# Reading a nanobody interface, one replacement at a time

The target is the decaheme cytochrome c MtrA from Pontibacter, and the binder is a nanobody.

Target sequence: MNQTELTELVLGLKDKGLTVAFAESCTAGMLASEFVKAKGSSDVLKGSLVVYQPSVKQKLLGVKKETLDLYTAESQQVTNEMVMGLKKALDADISIATTGLAGPGASENEEKPVGTMFVSFLYDGKAEEFREVFKGNTESIRKQLVEFIFKKLKGVLEQHYDR

Starting nanobody sequence: QVQLVESGGGSVQAGGSLRLSCAASGSTSSIQTFGWFRQAPGKEREGVAALLREFGITYYADSVKGRFTVSLDNAKNTVYLQMNSLKPEDTALYYCAANTGSLFGLPPPSEYDYWGQGTQVTVSA

Predicted structure:
């Protein structure tokens, strides 16, 4: 998604009076940083929480220790709990959470290789989950995840809110 | 540690309505997701509806959307399935299921840890 497309998305959200919040892990603030490059983002972005360590996911977003122990911090189950906690914390119209494996040295395995990303959306009484596997180096994987999230957010605006 | 008991099944003519109940007991405060499944003779058990306790988010199979409504009475720990405009193809054994995690969409049966015994719904033409 180029800068013009991102600006159209953010202005579209603004025109609908919608707010957005993020819960970030492996993107480490990149999701919010890219979002705010768009004109109008100051009226749309309610905030972003970088919950990098598993204990911070518990403390700030109420992720259960049992869920972390059973599924690891990089899982759809943890990401779903993150988005629920994010809604409670910031109460944005659209809450988005992500975890995943941007590089080696975490919970990767044959079923969950490096590049695996989990995303959860919560908006207007709806909750959706997404799982993708991106290829490339750590920087490229993070960029692809950010672009994926912005494209999904565009879909939510156009298919749900613009109807 | 969680027990689920369905009730409210029975026989009804096409176009009629039934309300199924699923009473939960035991460690019910830990449950985050409730599901309704059905199994017709000779077919696989299929997801019909699901409810997330948090924010009351619901999901429906396309075959029942607009006709069935899932709801939760937190005070009674009871999940309901209101079934309207019933059709003969809705005939099945209906099951209540639960899980302690937040499951989005209509997760398959393998994602649910707790199950009821089932209640029969029969819809005649």
């Amino acid at each position: 998604m180029n800068q013009t497309e991102l600006t159209e998305l953010v202005l579209g959200l603004k025109d609908k009076g919608l707010t957005v919040a993020f819960a970030e892990s492996c993107t480490a603030g990149m999701l919010a940083s890219e979002f705010v490059k768009a004109k109008g983002s100051s009226d749309v972005l309610k905030g972003s929480l970088v919950v990098y360590q598993p204990s911070v996911k518990q403390k700030l977003l109420g992720v259960k220790k049992e869920t972390l122990d059973l599924y690891t911090a990089e899982s759809q189950q943890v990401t779903n709990e993150m988005v629920m906690g994010l809604k409670k914390a910031l109460d944005a119209d659209i809450s988005i959470a992500t975890t995943g494996l941007a590089g080696p040295g975490a919970s990767e395995n044959e079923e969950k290789p490096v590049g695996t990303m989990f995303v959860s959306f919560l908006y207007d009484g709806k909750a959706e989950e997404f799982r993708e596997v991106f290829k490339g180096n750590t920087e490229s994987i993070r960029k692809q995840l950010v672009e994926f999230i912005f494209k999904k957010l565009k879909g939510v605006l156009e298919q749900h809110y613009d109807r | 540690q969680v027990q689920l008991v369905e009730s409210g099944g029975g026989s009804v003519q096409a176009g009629g309505s039934l309300r199924l109940s699923c009473a939960a007991s035991g460690s019910t405060s830990s449950i985050q997701t409730f599901g309704w499944f059905r199994q017709a003779p000779g077919k696989e058990r299929e997801g019909v509806a699901a409810l997330l306790r948090e924010f009351g988010i619901t999901y429906y199979a396309d075959s029942v959307k607009g006709r069935f409504t899932v709801s939760l009475d937190n005070a009674k720990n009871t999940v309901y399935l209101q079934m309207n405009s019933l059709k003969p193809e809705d005939t099945a054994l209906y099951y209540c299921a639960a899980n302690t995690g937040s499951l989005f969409g209509l997760p398959p049966p393998s994602e649910y840890d707790y199950w009821g015994q089932g209640t029969q719904v029969t819809v005649s033409a």

Every structure and every binding outcome described here is computed by a model; none has been measured. Residues are numbered sequentially along each chain shown.

## E54T with I57L

Two residues in the binder's CDR2 loop change together: Glu54 becomes threonine and Ile57 becomes leucine. One replacement removes a charge, while the other swaps one greasy side chain for another. What does the pair do to binding?

Result: the design is far less likely to bind, by the model, so the starting design remains the best so far. In that design, Glu54 packs against the target's Met84 and Lys88 and forms a salt bridge with Lys88, while Ile57 packs against the target's Gly125, Lys126 and Ala127. With both replaced, the model finds no placement it trusts. Threonine has no charge to offer Lys88, which may contribute, but this pair cannot show which replacement matters.

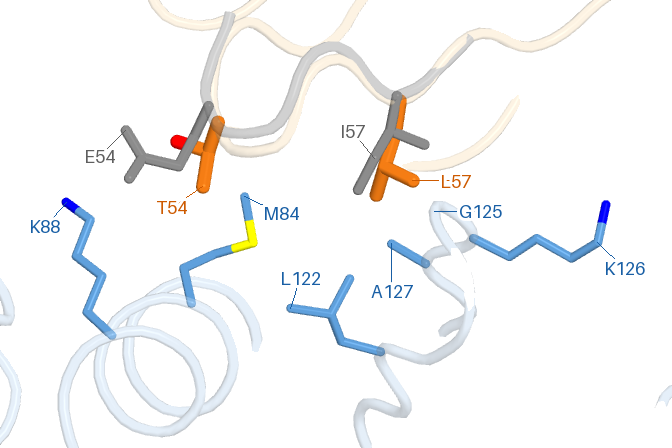
Close-up of I57L and E54T laid onto the earlier design's pose, with the old side chains gray, the new ones orange and the target's residues, including Met84, Lys88, Lys126 and Ala127, in blue. Here and below, any dashes link polar atoms that lie close in one sampled model; the text follows the consensus of the predictions, so the two can differ.

## L52N with F104Y

Next, Leu52 in CDR2 becomes asparagine, and Phe104 in the CDR3 loop becomes tyrosine. Both replacements add polarity. Can the interface absorb it?

Result: by the model, this design is much less likely to bind, and the best design so far is unchanged. Leu52 has only a light touch on the target's Ala127. Phe104 is far busier, packing against the target's Asn80, Val83, Met84, Ala127, Glu128 and Glu129. Neither new residue is placed with confidence. Added polarity beside Val83, Met84 and Ala127 may be unwelcome, though the two replacements cannot be separated.

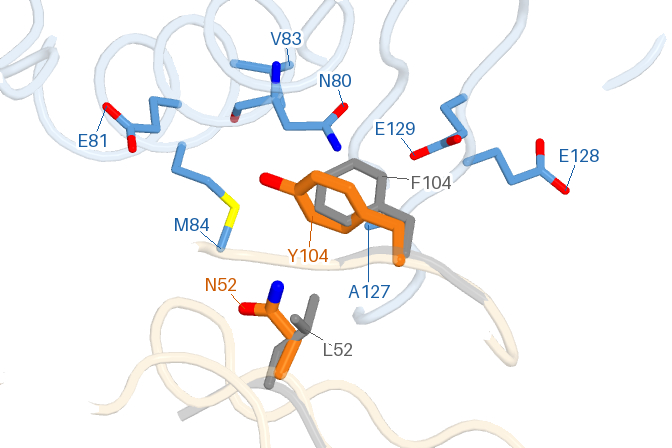
Close-up of F104Y and L52N laid onto the earlier design's pose, with target residues including Asn80, Val83, Met84 and Ala127.

## F55Y with F104Y

Here two phenylalanines, Phe55 in CDR2 and Phe104 in CDR3, both become tyrosine. The rings stay, and each gains a hydroxyl group. Is keeping the ring enough?

Result: binding is again predicted to be far less likely, and the best design so far stands. Phe55 packs against the target's Met84, Lys87, Lys88 and Leu122, so both phenylalanines touch Met84. The model gives no reliable position for either tyrosine. One possible reading is that these sites favor a ring without a polar group, but neither position is tested alone here.

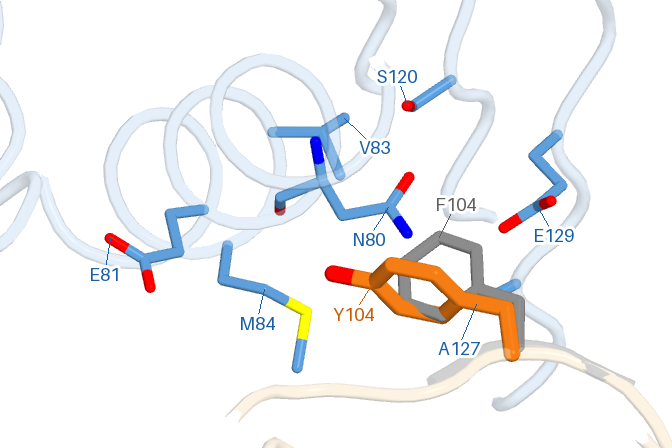
Close-up of F104Y laid onto the earlier design's pose, with target residues including Asn80, Val83, Met84 and Glu129.

## I57L

Now I57L is made by itself. Isoleucine and leucine are equally greasy and have the same number of atoms, differing only in where the side chain branches. Does so small a change matter?

Result: yes, and heavily. The design is far less likely to bind, by the model, and Ile57 is kept. Its packing on the target's Gly125, Lys126 and Ala127 gives way to an uncertain pose. Size and polarity are nearly identical, so they do not explain the drop; side-chain shape may, but the contacts cannot confirm it.

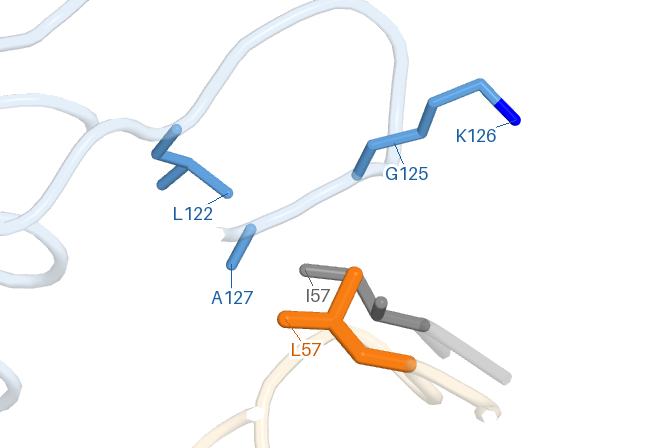
Close-up of I57L, with the target's Leu122, Gly125, Lys126 and Ala127.

## I57K with S102W

Ile57 now becomes lysine, long and positively charged, while Ser102 in CDR3 becomes tryptophan, the bulkiest side chain of all. How do they fare?

Result: the model rates this design much less likely to bind, so neither replacement is carried forward. Lysine would put a positive charge near the target's Lys126, a plausible problem, although leucine fails at this position without any charge. Ser102 makes a hydrogen bond to the target's Asn80 through its own backbone. No dependable contacts can be read for either new residue, and their effects remain tangled.

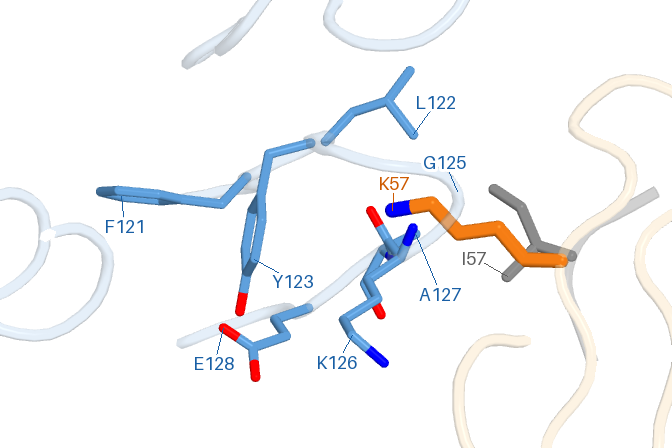
Close-up of I57K laid onto the earlier design's pose, with target residues including Leu122, Gly125, Lys126 and Ala127.

## G101Y with G105R

Two CDR3 glycines gain side chains: Gly101 becomes tyrosine and Gly105 becomes arginine. Glycine offers flexibility but no side chain. Is the trade worthwhile?

Result: this design is more likely to bind, by the model, and becomes the best design so far, with both replacements carried forward. Neither glycine has a steady contact with the target. Tyr101 packs against the target's Tyr71 and Gln77, and Arg105 packs against Glu129 and forms a salt bridge with it. Phe104 also gains packing on the target's Ser120. Arginine's positive charge suits Glu129's negative one, which probably helps, but the gain belongs to the pair.

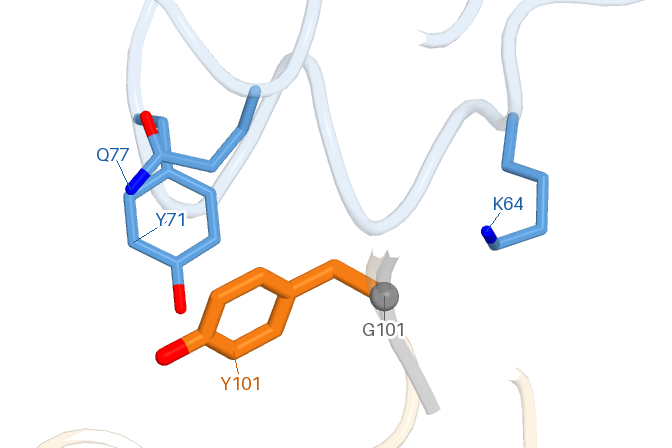
Close-up of G101Y, with the target's Lys64, Tyr71 and Gln77.

## Q32A

In CDR1, Gln32 is trimmed to alanine, losing its polar group and most of its length. Does the design miss them?

Result: no; it is predicted to be more likely to bind, and Q32A joins the best design so far. Both the old glutamine and the new alanine touch the target's Lys64 only lightly. The listed contacts therefore do not explain the improvement.

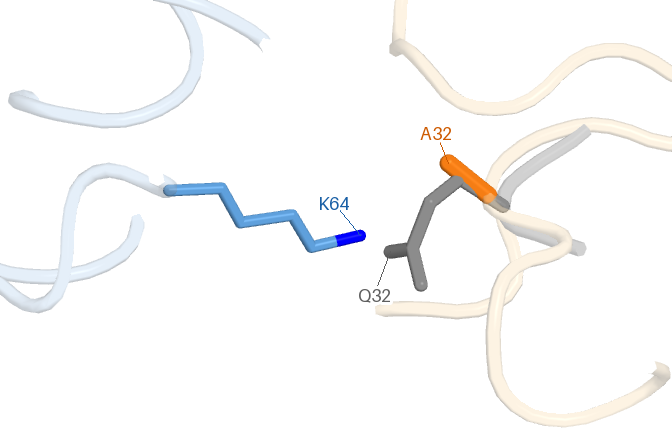
Close-up of Q32A, with the target's Lys64.

## N99S

Asn99, near the start of CDR3, becomes serine, which is smaller but still polar. Would you expect any effect?

Result: the design is less likely to bind, by the model, so Asn99 stays. Neither residue has a steady contact with the target. Nearby, Tyr101 gains packing on the target's Leu70 but loses Gln77, and Ser102 gains packing on Met84. This mixed exchange does not account for the decline.

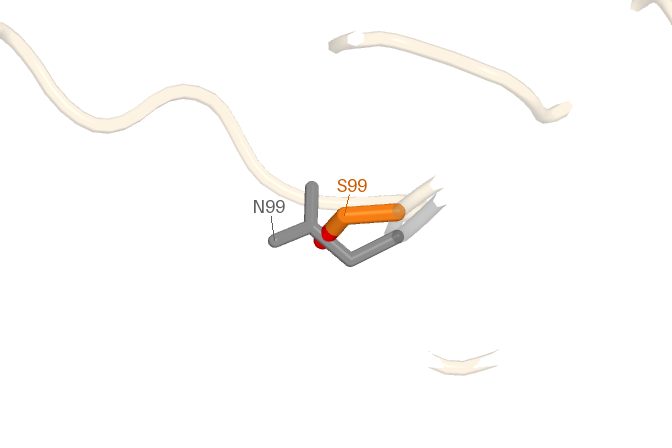
Close-up of N99S, where no target residue is close enough to be drawn.

## G56L with L103P

Gly56 in CDR2 becomes leucine, and Leu103 in CDR3 becomes proline, a residue that stiffens the backbone. What does the combination do?

Result: binding becomes more likely, by the model, and both replacements enter the best design so far. Position 56 has no steady target contact before or after. Leu103 lightly touches the target's Gln77, Asn80 and Glu129; Pro103 keeps the last two. Ser102 now packs against Met84. A stiffer loop could be part of the reason, but nothing here separates the two replacements.

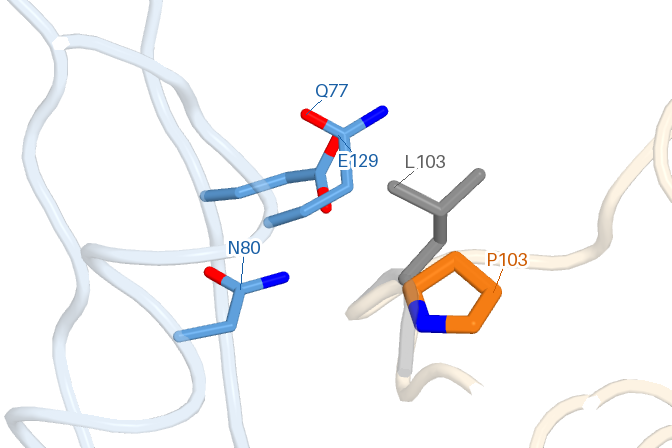
Close-up of L103P, with the target's Gln77, Asn80 and Glu129.

## F55L with I57L

Two CDR2 residues become leucine at once: Phe55, which loses its ring, and Ile57. Does the improved design tolerate this?

Result: it is less likely to bind, by the model, and the best design so far does not change. Leu55 still packs against the target's Met84 and Leu122 but no longer against Lys87 and Lys88. Leu57 keeps all of Ile57's listed contacts. The smaller, ringless side chain at 55 may cover less of the target, though I57L could also share the blame.

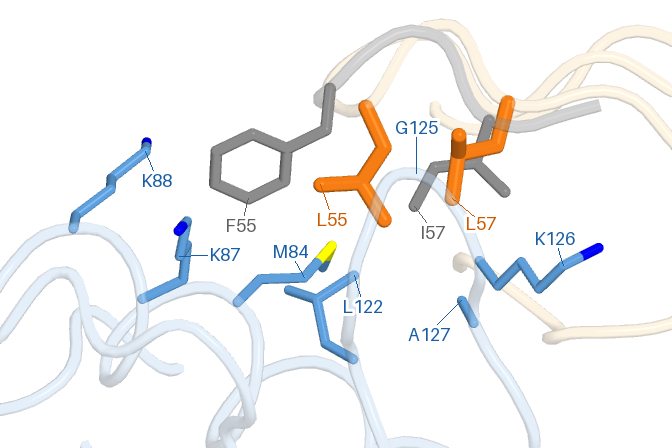
Close-up of F55L and I57L, with target residues including Met84, Lys87, Lys88, Leu122 and Ala127.

## F104R

Phe104 alone becomes arginine, exchanging a greasy ring for a long, charged chain. With Glu128 and Glu129 of the target nearby, could the charge pay off?

Result: the design is far less likely to bind, by the model, and Phe104 stays. In the best design so far, it packs against the target's Asn80, Val83, Met84, Ser120, Ala127, Glu128 and Glu129, and its backbone hydrogen-bonds to Glu129. Arginine's pose is too uncertain to interpret. A charge is probably a poor match for the nonpolar part of this surface.

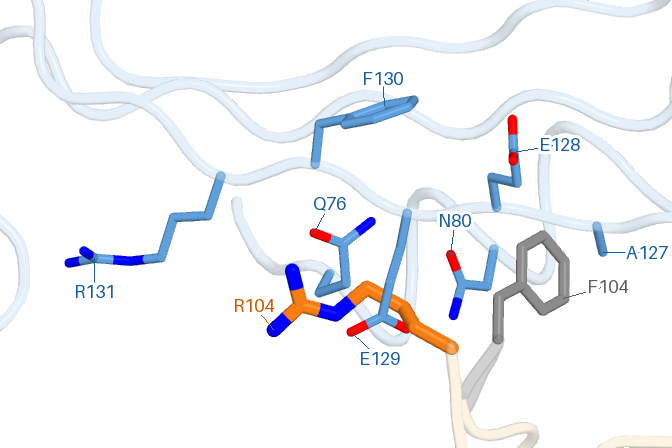
Close-up of F104R laid onto the earlier design's pose, with target residues including Asn80, Ala127, Glu128 and Glu129.

## E54Y

Glu54 becomes tyrosine, with no other change. A large ring replaces a negative charge. Which suits the site?

Result: the model strongly favors glutamate; with tyrosine, binding is far less likely, and the replacement is dropped. Glu54's packing on Met84 and Lys88, and its salt bridge with Lys88, have no trustworthy substitute in the new model. Loss of the charge partner for Lys88 is a likely reason, and it fits the earlier E54T pair too.

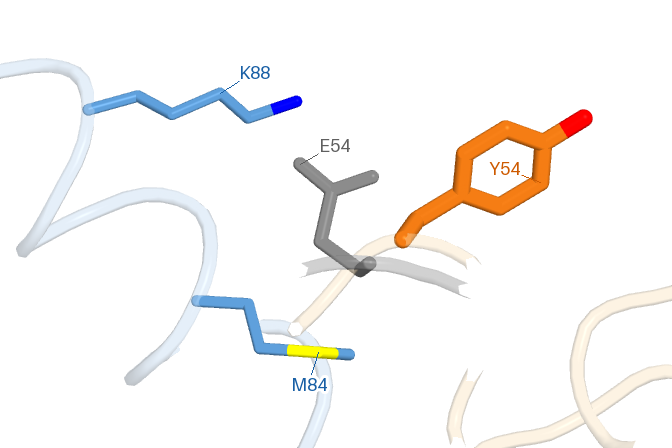
Close-up of E54Y laid onto the earlier design's pose, with the target's Met84 and Lys88.

## S30N with F104H

Ser30 in CDR1 becomes asparagine, and Phe104 becomes histidine, a smaller and more polar ring. Can histidine stand in for phenylalanine?

Result: this design is much less likely to bind, by the model, and is not carried forward. Position 30 lacks a steady target contact either way. His104 gains hydrogen bonds to the target's Asn80 and Ser120 and keeps much of the packing, but loses Val83; Ser102 also loses Met84. The new hydrogen bonds evidently do not rescue the prediction, perhaps because a polar ring suits the nonpolar contacts less well.

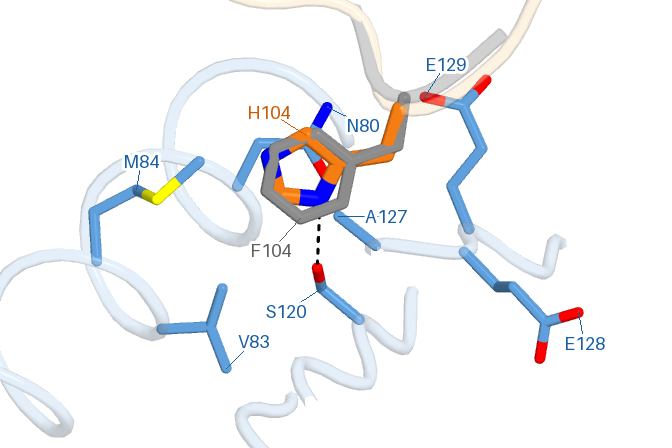
Close-up of F104H, with target residues including Asn80, Val83, Met84, Ser120 and Glu129.

## A32P with R105T

Ala32 in CDR1 becomes proline, and Arg105 in CDR3 becomes threonine, which is shorter and uncharged. What follows?

Result: the design is far less likely to bind, by the model, so Ala32 and Arg105 remain. Pro32 touches the target's Lys64 as lightly as alanine does. Thr105 still packs against Glu129, but the salt bridge is gone, as expected without a positive charge. That loss may matter, though the proline's share is unknown.

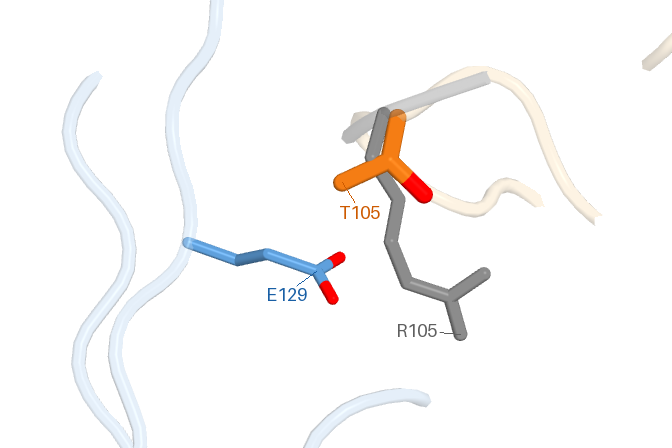
Close-up of R105T, with the target's Glu129.

## F55W with F104L

Phe55 becomes tryptophan, a larger aromatic, while Phe104 becomes leucine, greasy but ringless. Does either alternative hold up?

Result: together they make binding much less likely, by the model, and the best design so far is kept. Neither residue's contacts can be read with confidence. Leucine's lack of a ring may leave the Phe104 site less well filled, but the tryptophan could be equally responsible.

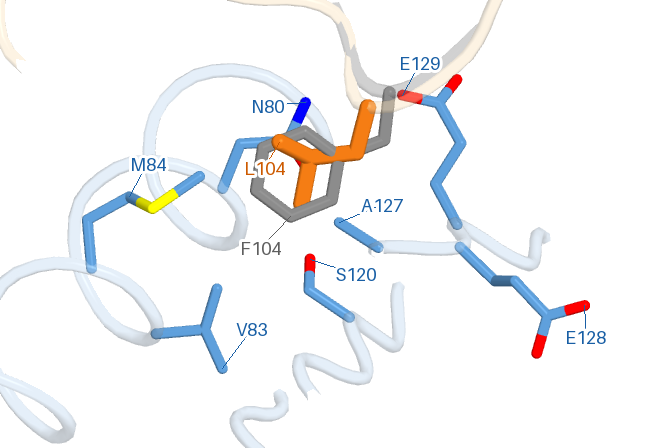
Close-up of F104L, with target residues including Asn80, Val83, Met84, Ala127 and Glu129.

## The overall best design

The overall best design carries Q32A, G56L, G101Y, L103P and G105R. By the model, it is far more likely to bind than the starting design.

Final nanobody sequence: QVQLVESGGGSVQAGGSLRLSCAASGSTSSIATFGWFRQAPGKEREGVAALLREFLITYYADSVKGRFTVSLDNAKNTVYLQMNSLKPEDTALYYCAANTYSPFRLPPPSEYDYWGQGTQVTVSA

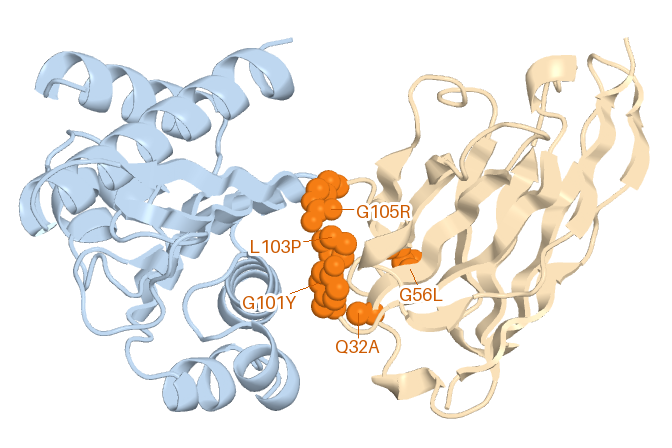
The whole final complex, with the target pale blue, the binder pale orange, and the side chains that differ from the start shown as orange spheres.

## What this target wants from a binder

The predictions favor a greasy core flanked by matched charges. At 104, they favor phenylalanine: arginine fails alone, while tyrosine, histidine and leucine fail only in company, so their verdicts are less certain. Phenylalanine is also kept at 55, where every alternative comes with another replacement.

At 57, they favor isoleucine; even leucine fares badly alone. At 54, they favor a negative charge facing the target's Lys88, and at 105 a positive one facing Glu129, though 105 is never tested alone. Tyrosine at 101 adds packing on Tyr71 and Gln77, again as part of a pair.

Some contacts rest on the binder's backbone: Thr100 to Lys64, Ser102 to Asn80, and Phe104 to Glu129. Tyr59 instead uses its side chain to reach the backbone of Ala127; it is never varied. Residues without steady contacts can matter too, as N99S suggests. What the predictions advise against is putting charge at 104, removing it at 54, or assuming that similar side chains are interchangeable.